Designing a minibinder for ribosomal protein eS24

A protein surface that mixes oily side chains, charges and exposed backbone poses a chemical problem: a binder must cover the oily parts while making up for the water it strips from the polar ones. The site here is such a surface, on small ribosomal subunit protein eS24 from an unclassified Candidatus Bathyarchaeota. Every structure and binding verdict below comes from computation rather than experiment.

The target sequence, possibly one domain of the protein: MDIEVLEEFYNPLLERREVRFQVKHPGSATPERFKVRQALREVFNVDLDRLFILRLVTKTGMNVSEGICHIYENPENVKYLVPRHIYVKNLPPEERAKLKEAR

The starting binder, 84 residues long: GKEEERWRELARKVFINLISKKRLGEKIEDYEFDQLRNLFWQKGRDKGMSEEEAEEFADRQLKKVKEIVAAGGKEEDRVAILNQ

Co-folded model of the target and the binder:
């Protein structure tokens, strides 16, 4: 997969980078969200606990997906600013499985 | 405590961010409203609500937030809902 950053804004009030990006994935379906998150981590050289994908949508009939991610300066803000359903979607598959079993 | 102070600071900032976008005519995406909803969910949990009770509380507060933002984000309304 190939990551292209389309736009980036720094939000000084919320102390985060707001990024719009594309993923090119020829010959495959929409990439797994956690794999995209890892690729973004490498692009921005930040720890995963600061980077969360808010949206990832594949354009119909295309091998390109568009997304939004946020990169937080202060990871303490993540539990407040990243909604739980988004946080869970960003977890590694094994951690998501643990949450299902904790019921 | 420290967590209550951080909650209040971040809730105010998220609210101001939403109001600013409304006043500038910028599109407010659903996840941006969800940020403030999540803050209310955390508040409910910190107050001892069950997960289900906190979801209901957050939904009620989000509805009020949308009304306040649509009405121009008056400070008195913003302060009142955050002091609940």
């Amino acid at each position: 997969m190939d990551i292209e950053v389309l736009e980036e804004f720094y939000n000084p009030l919320l102390e985060r980078r707001e990024v719009r990006f594309q993923v090119k994935h020829p010959g495959s379906a929409t990439p797994e969200r956690f794999k995209v998150r890892q690729a973004l981590r490498e692009v921005f050289n930040v720890d995963l606990d600061r980077l969360f994908i808010l949206r990832l949508v594949t354009k119909t009939g295309m091998n390109v997906s568009e997304g939004i991610c946020h990169i937080y300066e202060n990871p303490e803000n993540v539990k407040y600013l990243v909604p739980r359903h988004i946080y869970v979607k960003n977890l590694p598959p094994e951690e998501r499985a643990k949450l299902k079993e904790a019921r | 405590g420290k967590e209550e102070e951080r909650w209040r600071e971040l809730a105010r900032k998220v609210f101001i961010n939403l109001i600013s976008k409304k006043r500038l005519g910028e599109k407010i995406e659903d996840y941006e409203f969800d940020q403030l909803r999540n803050l209310f969910w955390q508040k409910g949990r910190d107050k001892g609500m069950s997960e289900e009770e906190a979801e209901e509380f957050a939904d009620r507060q989000l509805k009020k937030v949308k009304e306040i933002v649509a009405a121009g984000g008056k400070e008195e309304d913003r302060v009142a809902i955050l002091n609940q």

At the start, the binder's first helix lays W7 and L10 against target Y80, and K13 and I16 against target L13. Its second helix sets Y31 against target L54 and H70, while Q35 and N38 form hydrogen bonds across the interface. Each candidate is built from the best design so far and compared with it. Mutations always refer to the binder.

1. Is R6F+K13L+E29Y+Q35L a gain, a loss or neutral for predicted binding? Result: a large loss. The binder can no longer be placed reliably on the target. The mutations remove the salt bridges from binder R6 and E29 to target E76 and R55, along with the hydrogen bond from binder Q35 to target R16. Any of these could matter.

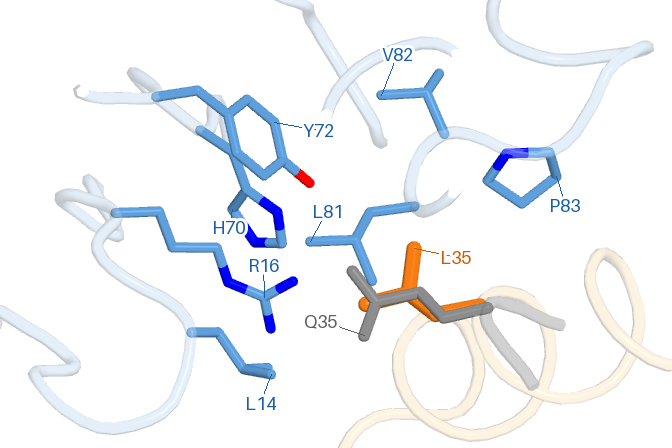
Q35L, with the old side chain in gray, the new one in orange and target residues, including R16, L81 and P83, in blue. These views use one predicted model apiece and draw its polar contacts as dashes; the text counts only contacts that most of the models share.

2. Is the predicted effect of R6E+G25H+Y31K+Q35I on affinity positive, negative or null? Result: strongly negative. Again no trustworthy complex emerges. Repulsion is a plausible cause, since R6E puts an acid where the binder met target E76. Y31K also brings a charge to a largely oily patch, and isoleucine cannot hydrogen-bond to target R16.

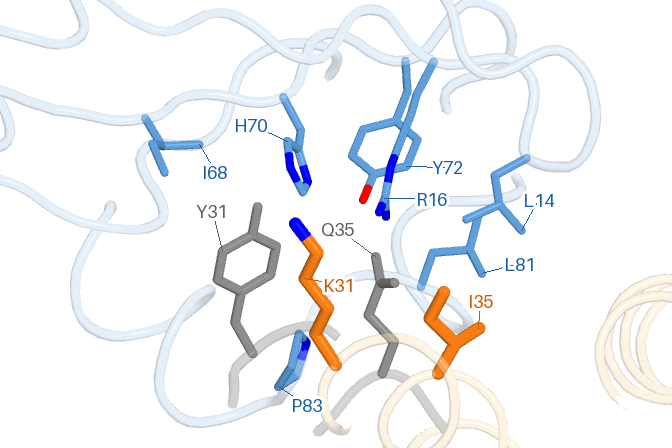
Q35I and Y31K with target R16, I68, H70 and L81.

3. Is D34S predicted to be deleterious to binding? Result: no, it is neutral. Binder D34 rests against target P83 and H85, which the shorter serine only grazes, while binder Q35 gains contact with target P83. The aspartate appears dispensable, but with no improvement the mutation is not kept.

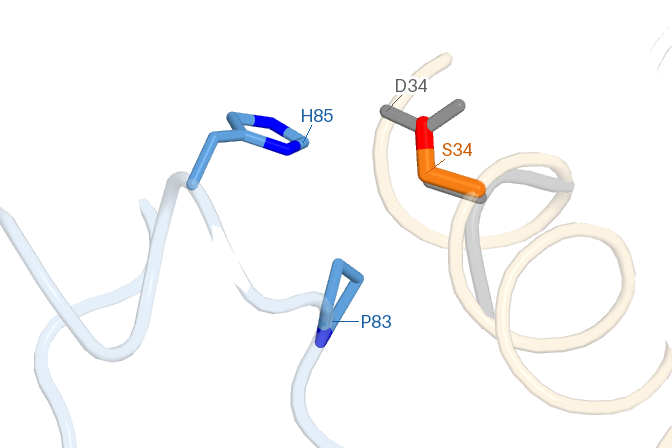
D34S with target P83 and H85.

4. Is L10I+N17E+D34N+N38E expected to make the binder stick better? Result: no, predicted binding stays roughly where it was. Binder N38 gives up its hydrogen bonds to the backbone of target K79 and Y80, but the new glutamate forms a salt bridge with target R84, as does binder E55. One polar attachment may be replacing another. Binder I10 and E17 still reach target Y80 and N11, respectively.

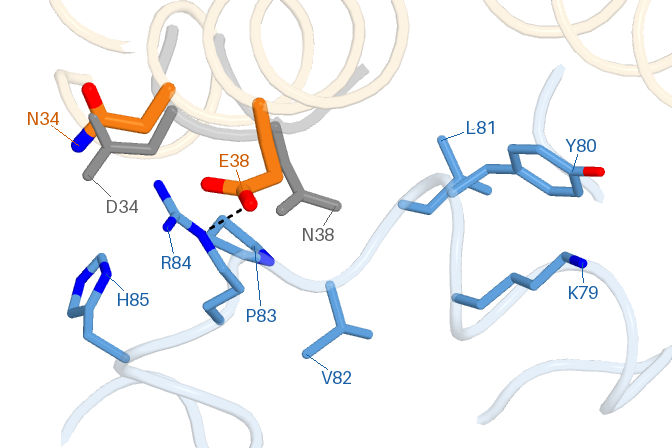
N38E and D34N with target K79, Y80, P83, R84 and H85.

5. Should L10I+I16A+Y31F+L39A be labelled a gain, a loss or neutral for modelled binding? Result: neutral. Binder F31 stays against target L54 and H70 and reaches P83 and I86, suggesting that the ring can serve without its hydroxyl. The alanines largely let go of target L13 and Y80, perhaps offset by binder I10 reaching target L81.

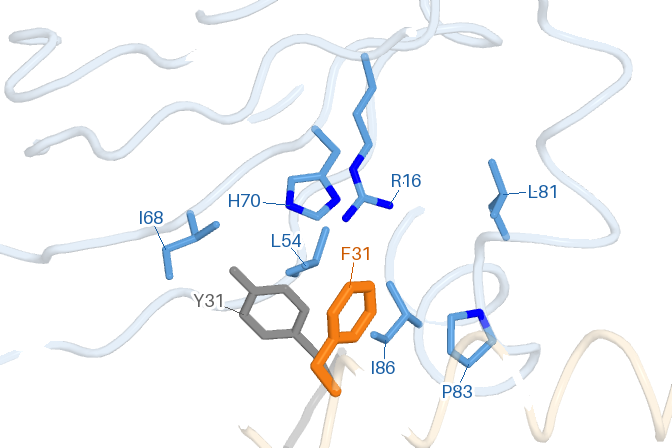
Y31F with target L54, H70, P83 and I86.

6. Is the computed effect of Q35W on affinity positive, negative or null? Result: strongly negative. This mutation alone leaves the binder without a dependable docked position. Glutamine offered a slender amide that hydrogen-bonded to target R16. Tryptophan cannot accept that bond in the same way and is probably too bulky for the space.

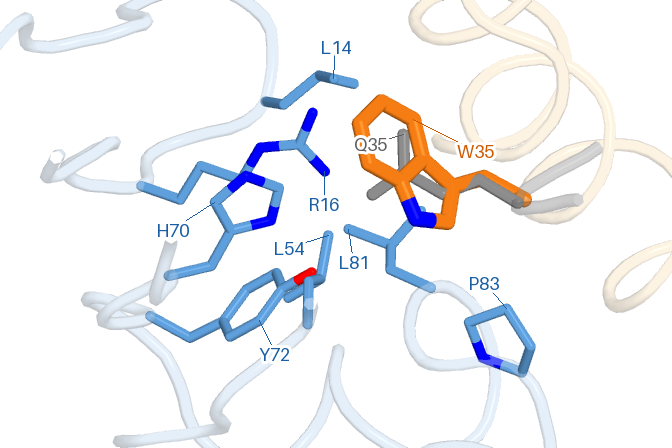
Q35W with target R16, H70, Y72 and L81.

7. Is Q61H deleterious to predicted binding? Result: no, it is advantageous. Position 61 lies on the binder's third helix, where neither glutamine nor histidine makes lasting contact with the target, so its contacts do not explain the gain. Q61H is carried forward, and this candidate replaces the start as the best design so far.

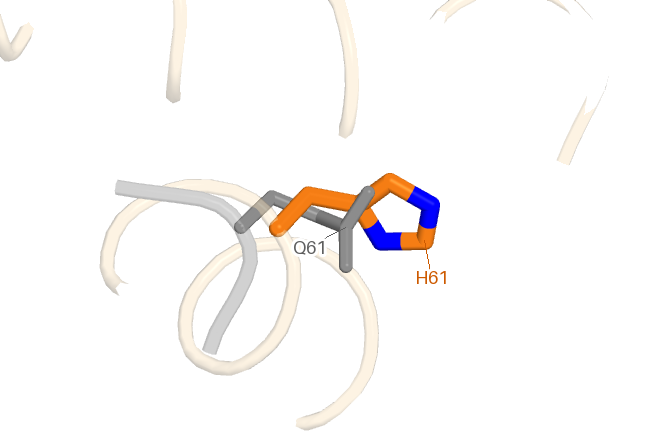
Q61H, with no target residue near enough to draw.

8. Does E3D+L10I+Q35L+Q42N make the modelled binder stick better? Result: no, it makes predicted binding much worse. Binder L35 nestles against target L81 and P83 but cannot hydrogen-bond to R16. The hold on target Y80 loosens at binder positions 3, 7 and 42, and binder N38 loses its bond to the backbone of target K79. The new oily contacts apparently do not repay these losses.

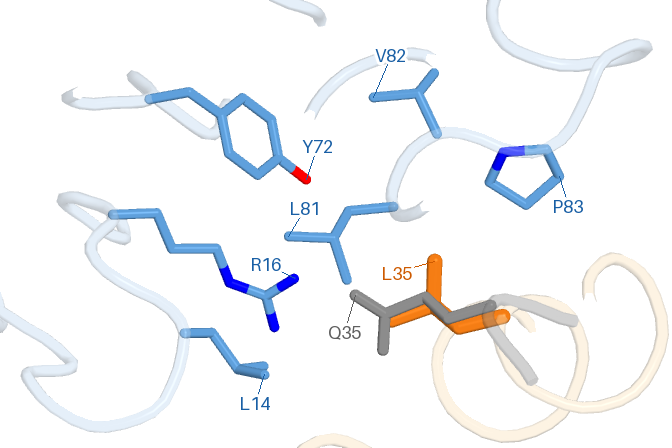
Q35L with target R16, Y72, L81 and P83.

9. Does R6H count as a gain, a loss or neutral for predicted binding? Result: neutral. Histidine keeps the arginine's hydrogen bond to target N77 and its contact with Y80, but drops the salt bridge to E76. Binder Q35 adds a bond to the backbone of target L81. The salt bridge seems optional, though R6 stays for now.

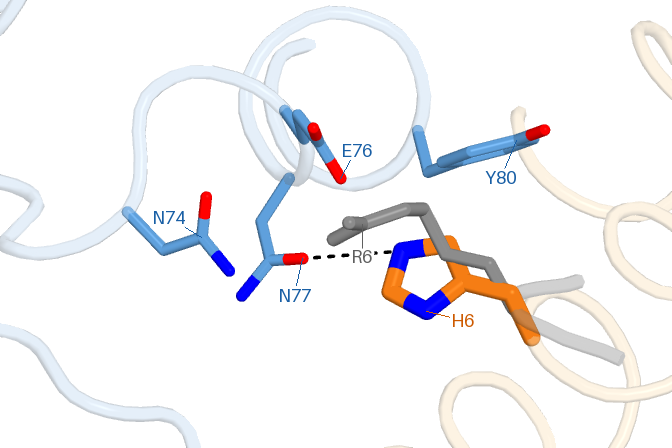
R6H with target E76, N77 and Y80.

10. Is the expected effect of N17R+Y31N+Q35I+N38E on affinity positive, negative or null? Result: strongly negative. No reliable arrangement of the complex is found. The binder's second helix loses its aromatic contact with target L54 and H70, together with the amides that bonded to target R16 and the K79 and Y80 backbone. N38E was tolerated in candidate 4, where binder Y31 and Q35 remained.

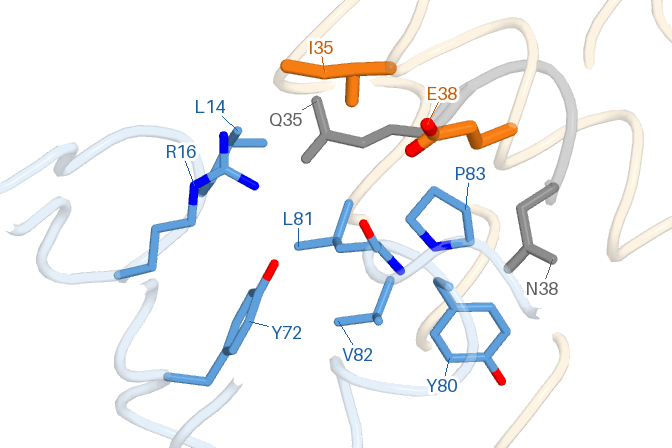
N38E and Q35I with target R16, Y80, L81 and P83.

11. Is R6L+Q42I predicted to harm binding? Result: no, it is advantageous. Binder L6 trades the arginine's polar bonds for simple contact with target E76 and Y80. On the second helix, binder I42 lies against target K79 as well as Y80. Surrounding that tyrosine with oily side chains may help bury it, although neither mutation is tested alone. Both join Q61H in the best design so far.

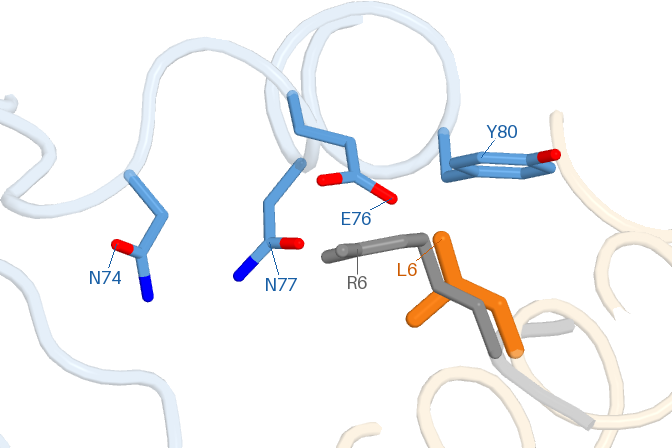
R6L with target E76, N77 and Y80.

12. Would I16L+D34N+N38A+L39F be expected to tighten binding? Result: no, predicted binding is much worse. Binder A38 still meets target P83 but has no amide for the backbone of K79 and Y80. Binder F39 reaches target Y80 and L81, while binder I42 loses target K79. Missing hydrogen bonds and a ring that shifts the helix are both plausible causes.

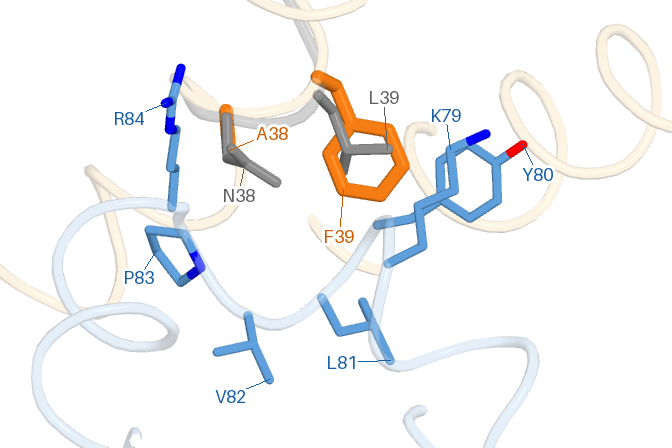
N38A and L39F with target K79, Y80, L81 and P83.

13. Is N17H a gain, a loss or neutral for computed binding? Result: neutral. Histidine, on the binder's first helix, stays against target L14 but loses the hydrogen bond to target N11. That bond seems to contribute little on balance, and the mutation is set aside.

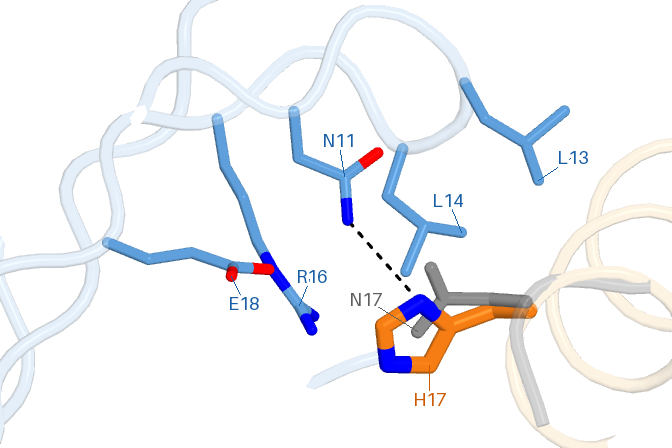
N17H with target N11, L13 and L14.

14. Is the modelled effect of L6H on affinity positive, negative or null? Result: null. Histidine keeps contact with target Y80 and restores a hydrogen bond to N77. Target K79 leaves binder I42 and forms a salt bridge with binder E3. Position 6 appears to accept quite different side chains beside the tyrosine, and leucine is retained.

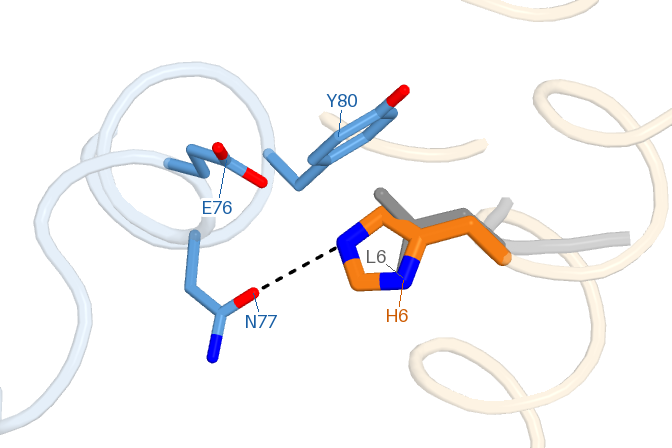
L6H with target E76, N77 and Y80.

15. Is E3L+L39Y deleterious to predicted binding? Result: yes, severely. Binder position 3 only skims target Y80 before and after. The larger change is at position 39, where leucine lay against Y80 and tyrosine finds no stable partner. Binder L6 and I42 also lose target Y80 and K79, respectively, suggesting that the bigger side chain upsets the local fit.

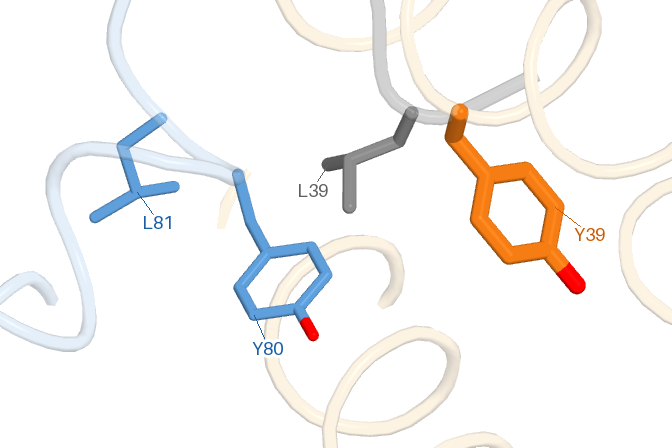
L39Y with target Y80 and L81.

16. Is N17Q+L24N+E32D+L36M predicted to make the binder stick better? Result: yes, it improves modelled binding. Binder Q17 keeps the hydrogen bond to target N11, and the other mutated residues make no persistent target contact. Binder Y31 leaves target I68, meets P83 and hydrogen-bonds to the backbone of L81, while binder E29 loses its salt bridge to target R55. A better-seated tyrosine may explain the gain, but no single mutation can be credited. All four are carried forward.

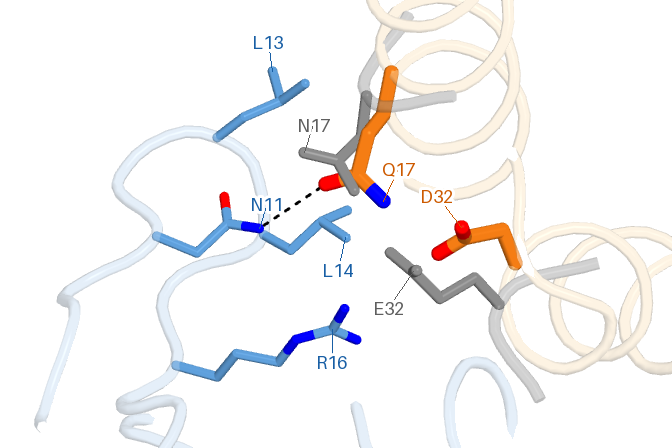
N17Q and E32D with target N11, L13, L14 and R16.

17. Which label fits the predicted binding of L6V+L10A+Y31M+Q35N: gain, loss or neutral? Result: a large loss. Every side chain shrinks. Binder M31 retains only target L54 from the tyrosine's broad footprint, and binder N35 seems too short to bond to target R16. Binder A10 loses target N77 and L81, and binder N38 loses its bond to the backbone of target Y80.

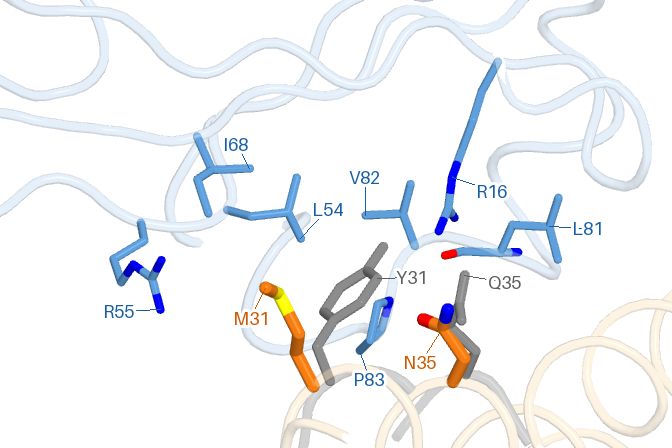
Y31M and Q35N with target R16, L54, L81 and P83.

18. Does W7L+L10W+D34Y+N38Q have a positive, negative or null effect on predicted affinity? Result: strongly negative. Binder L7 and Y34 keep their predecessors' partners, and W10 even adds target L14. However, the longer Q38 makes no hydrogen bond to the target backbone, and binder I42 loses target K79. Extra bulk seems a poor substitute for a well-placed amide.

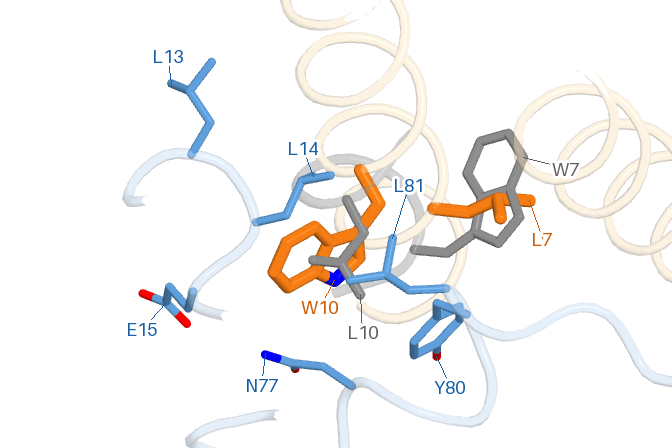
L10W and W7L with target L14, N77, Y80 and L81.

19. Is E3Q expected to be deleterious to binding? Result: no, it is neutral. Near the start of the binder's first helix, glutamate only brushes target Y80, and glutamine makes similarly faint contact with target K79 and Y80. The charge here appears to matter little, and the mutation is not kept.

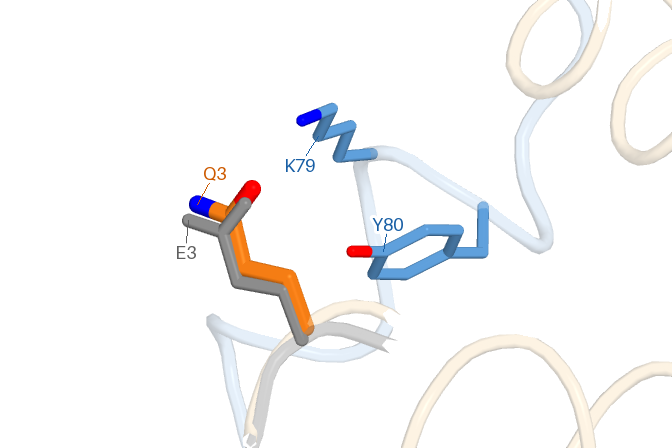
E3Q with target K79 and Y80.

The best design overall is candidate 16, which carries R6L+N17Q+L24N+E32D+L36M+Q42I+Q61H. It is predicted to bind far better than the start, and its interface is modelled with confidence.

Its sequence: GKEEELWRELARKVFIQLISKKRNGEKIEDYDFDQMRNLFWIKGRDKGMSEEEAEEFADRHLKKVKEIVAAGGKEEDRVAILNQ

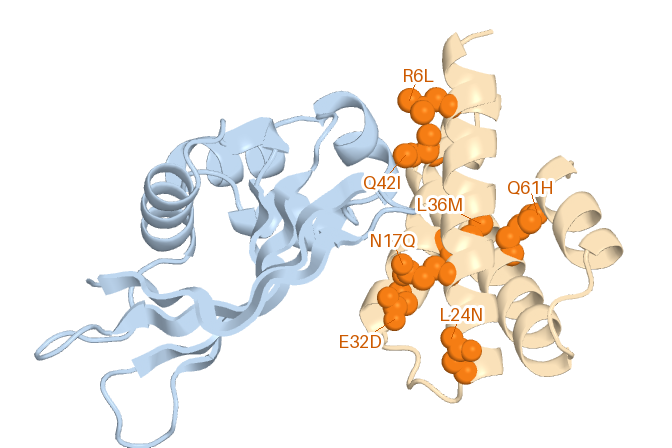
The whole final complex, with the target in pale blue, the binder in pale orange and the side chains that differ from the start as orange spheres.

The predictions favor a binder whose second helix places polar groups precisely. Binder position 35 prefers glutamine, bonded to target R16: every candidate that replaces it fares far worse, although only tryptophan is tested alone. Position 38 suits asparagine, bonded to the backbone of target K79 and Y80, with glutamate a possible alternative when it reaches target R84. Position 31 suits an aromatic ring against target L54, H70, P83 and I86, and tyrosine can add a backbone bond.

The predictions also favor a snug, oily surround for target Y80, built from binder W7 and medium-sized aliphatic side chains at positions 6, 10, 39 and 42. There is room for variation at binder positions 3, 6, 17 and 34, and changes away from the interface can help. The substitutions to avoid, judging mostly from combined mutations, are any replacement of Q35, a non-aromatic residue at 31, alanine or glutamine at 38, and an aromatic ring at 39.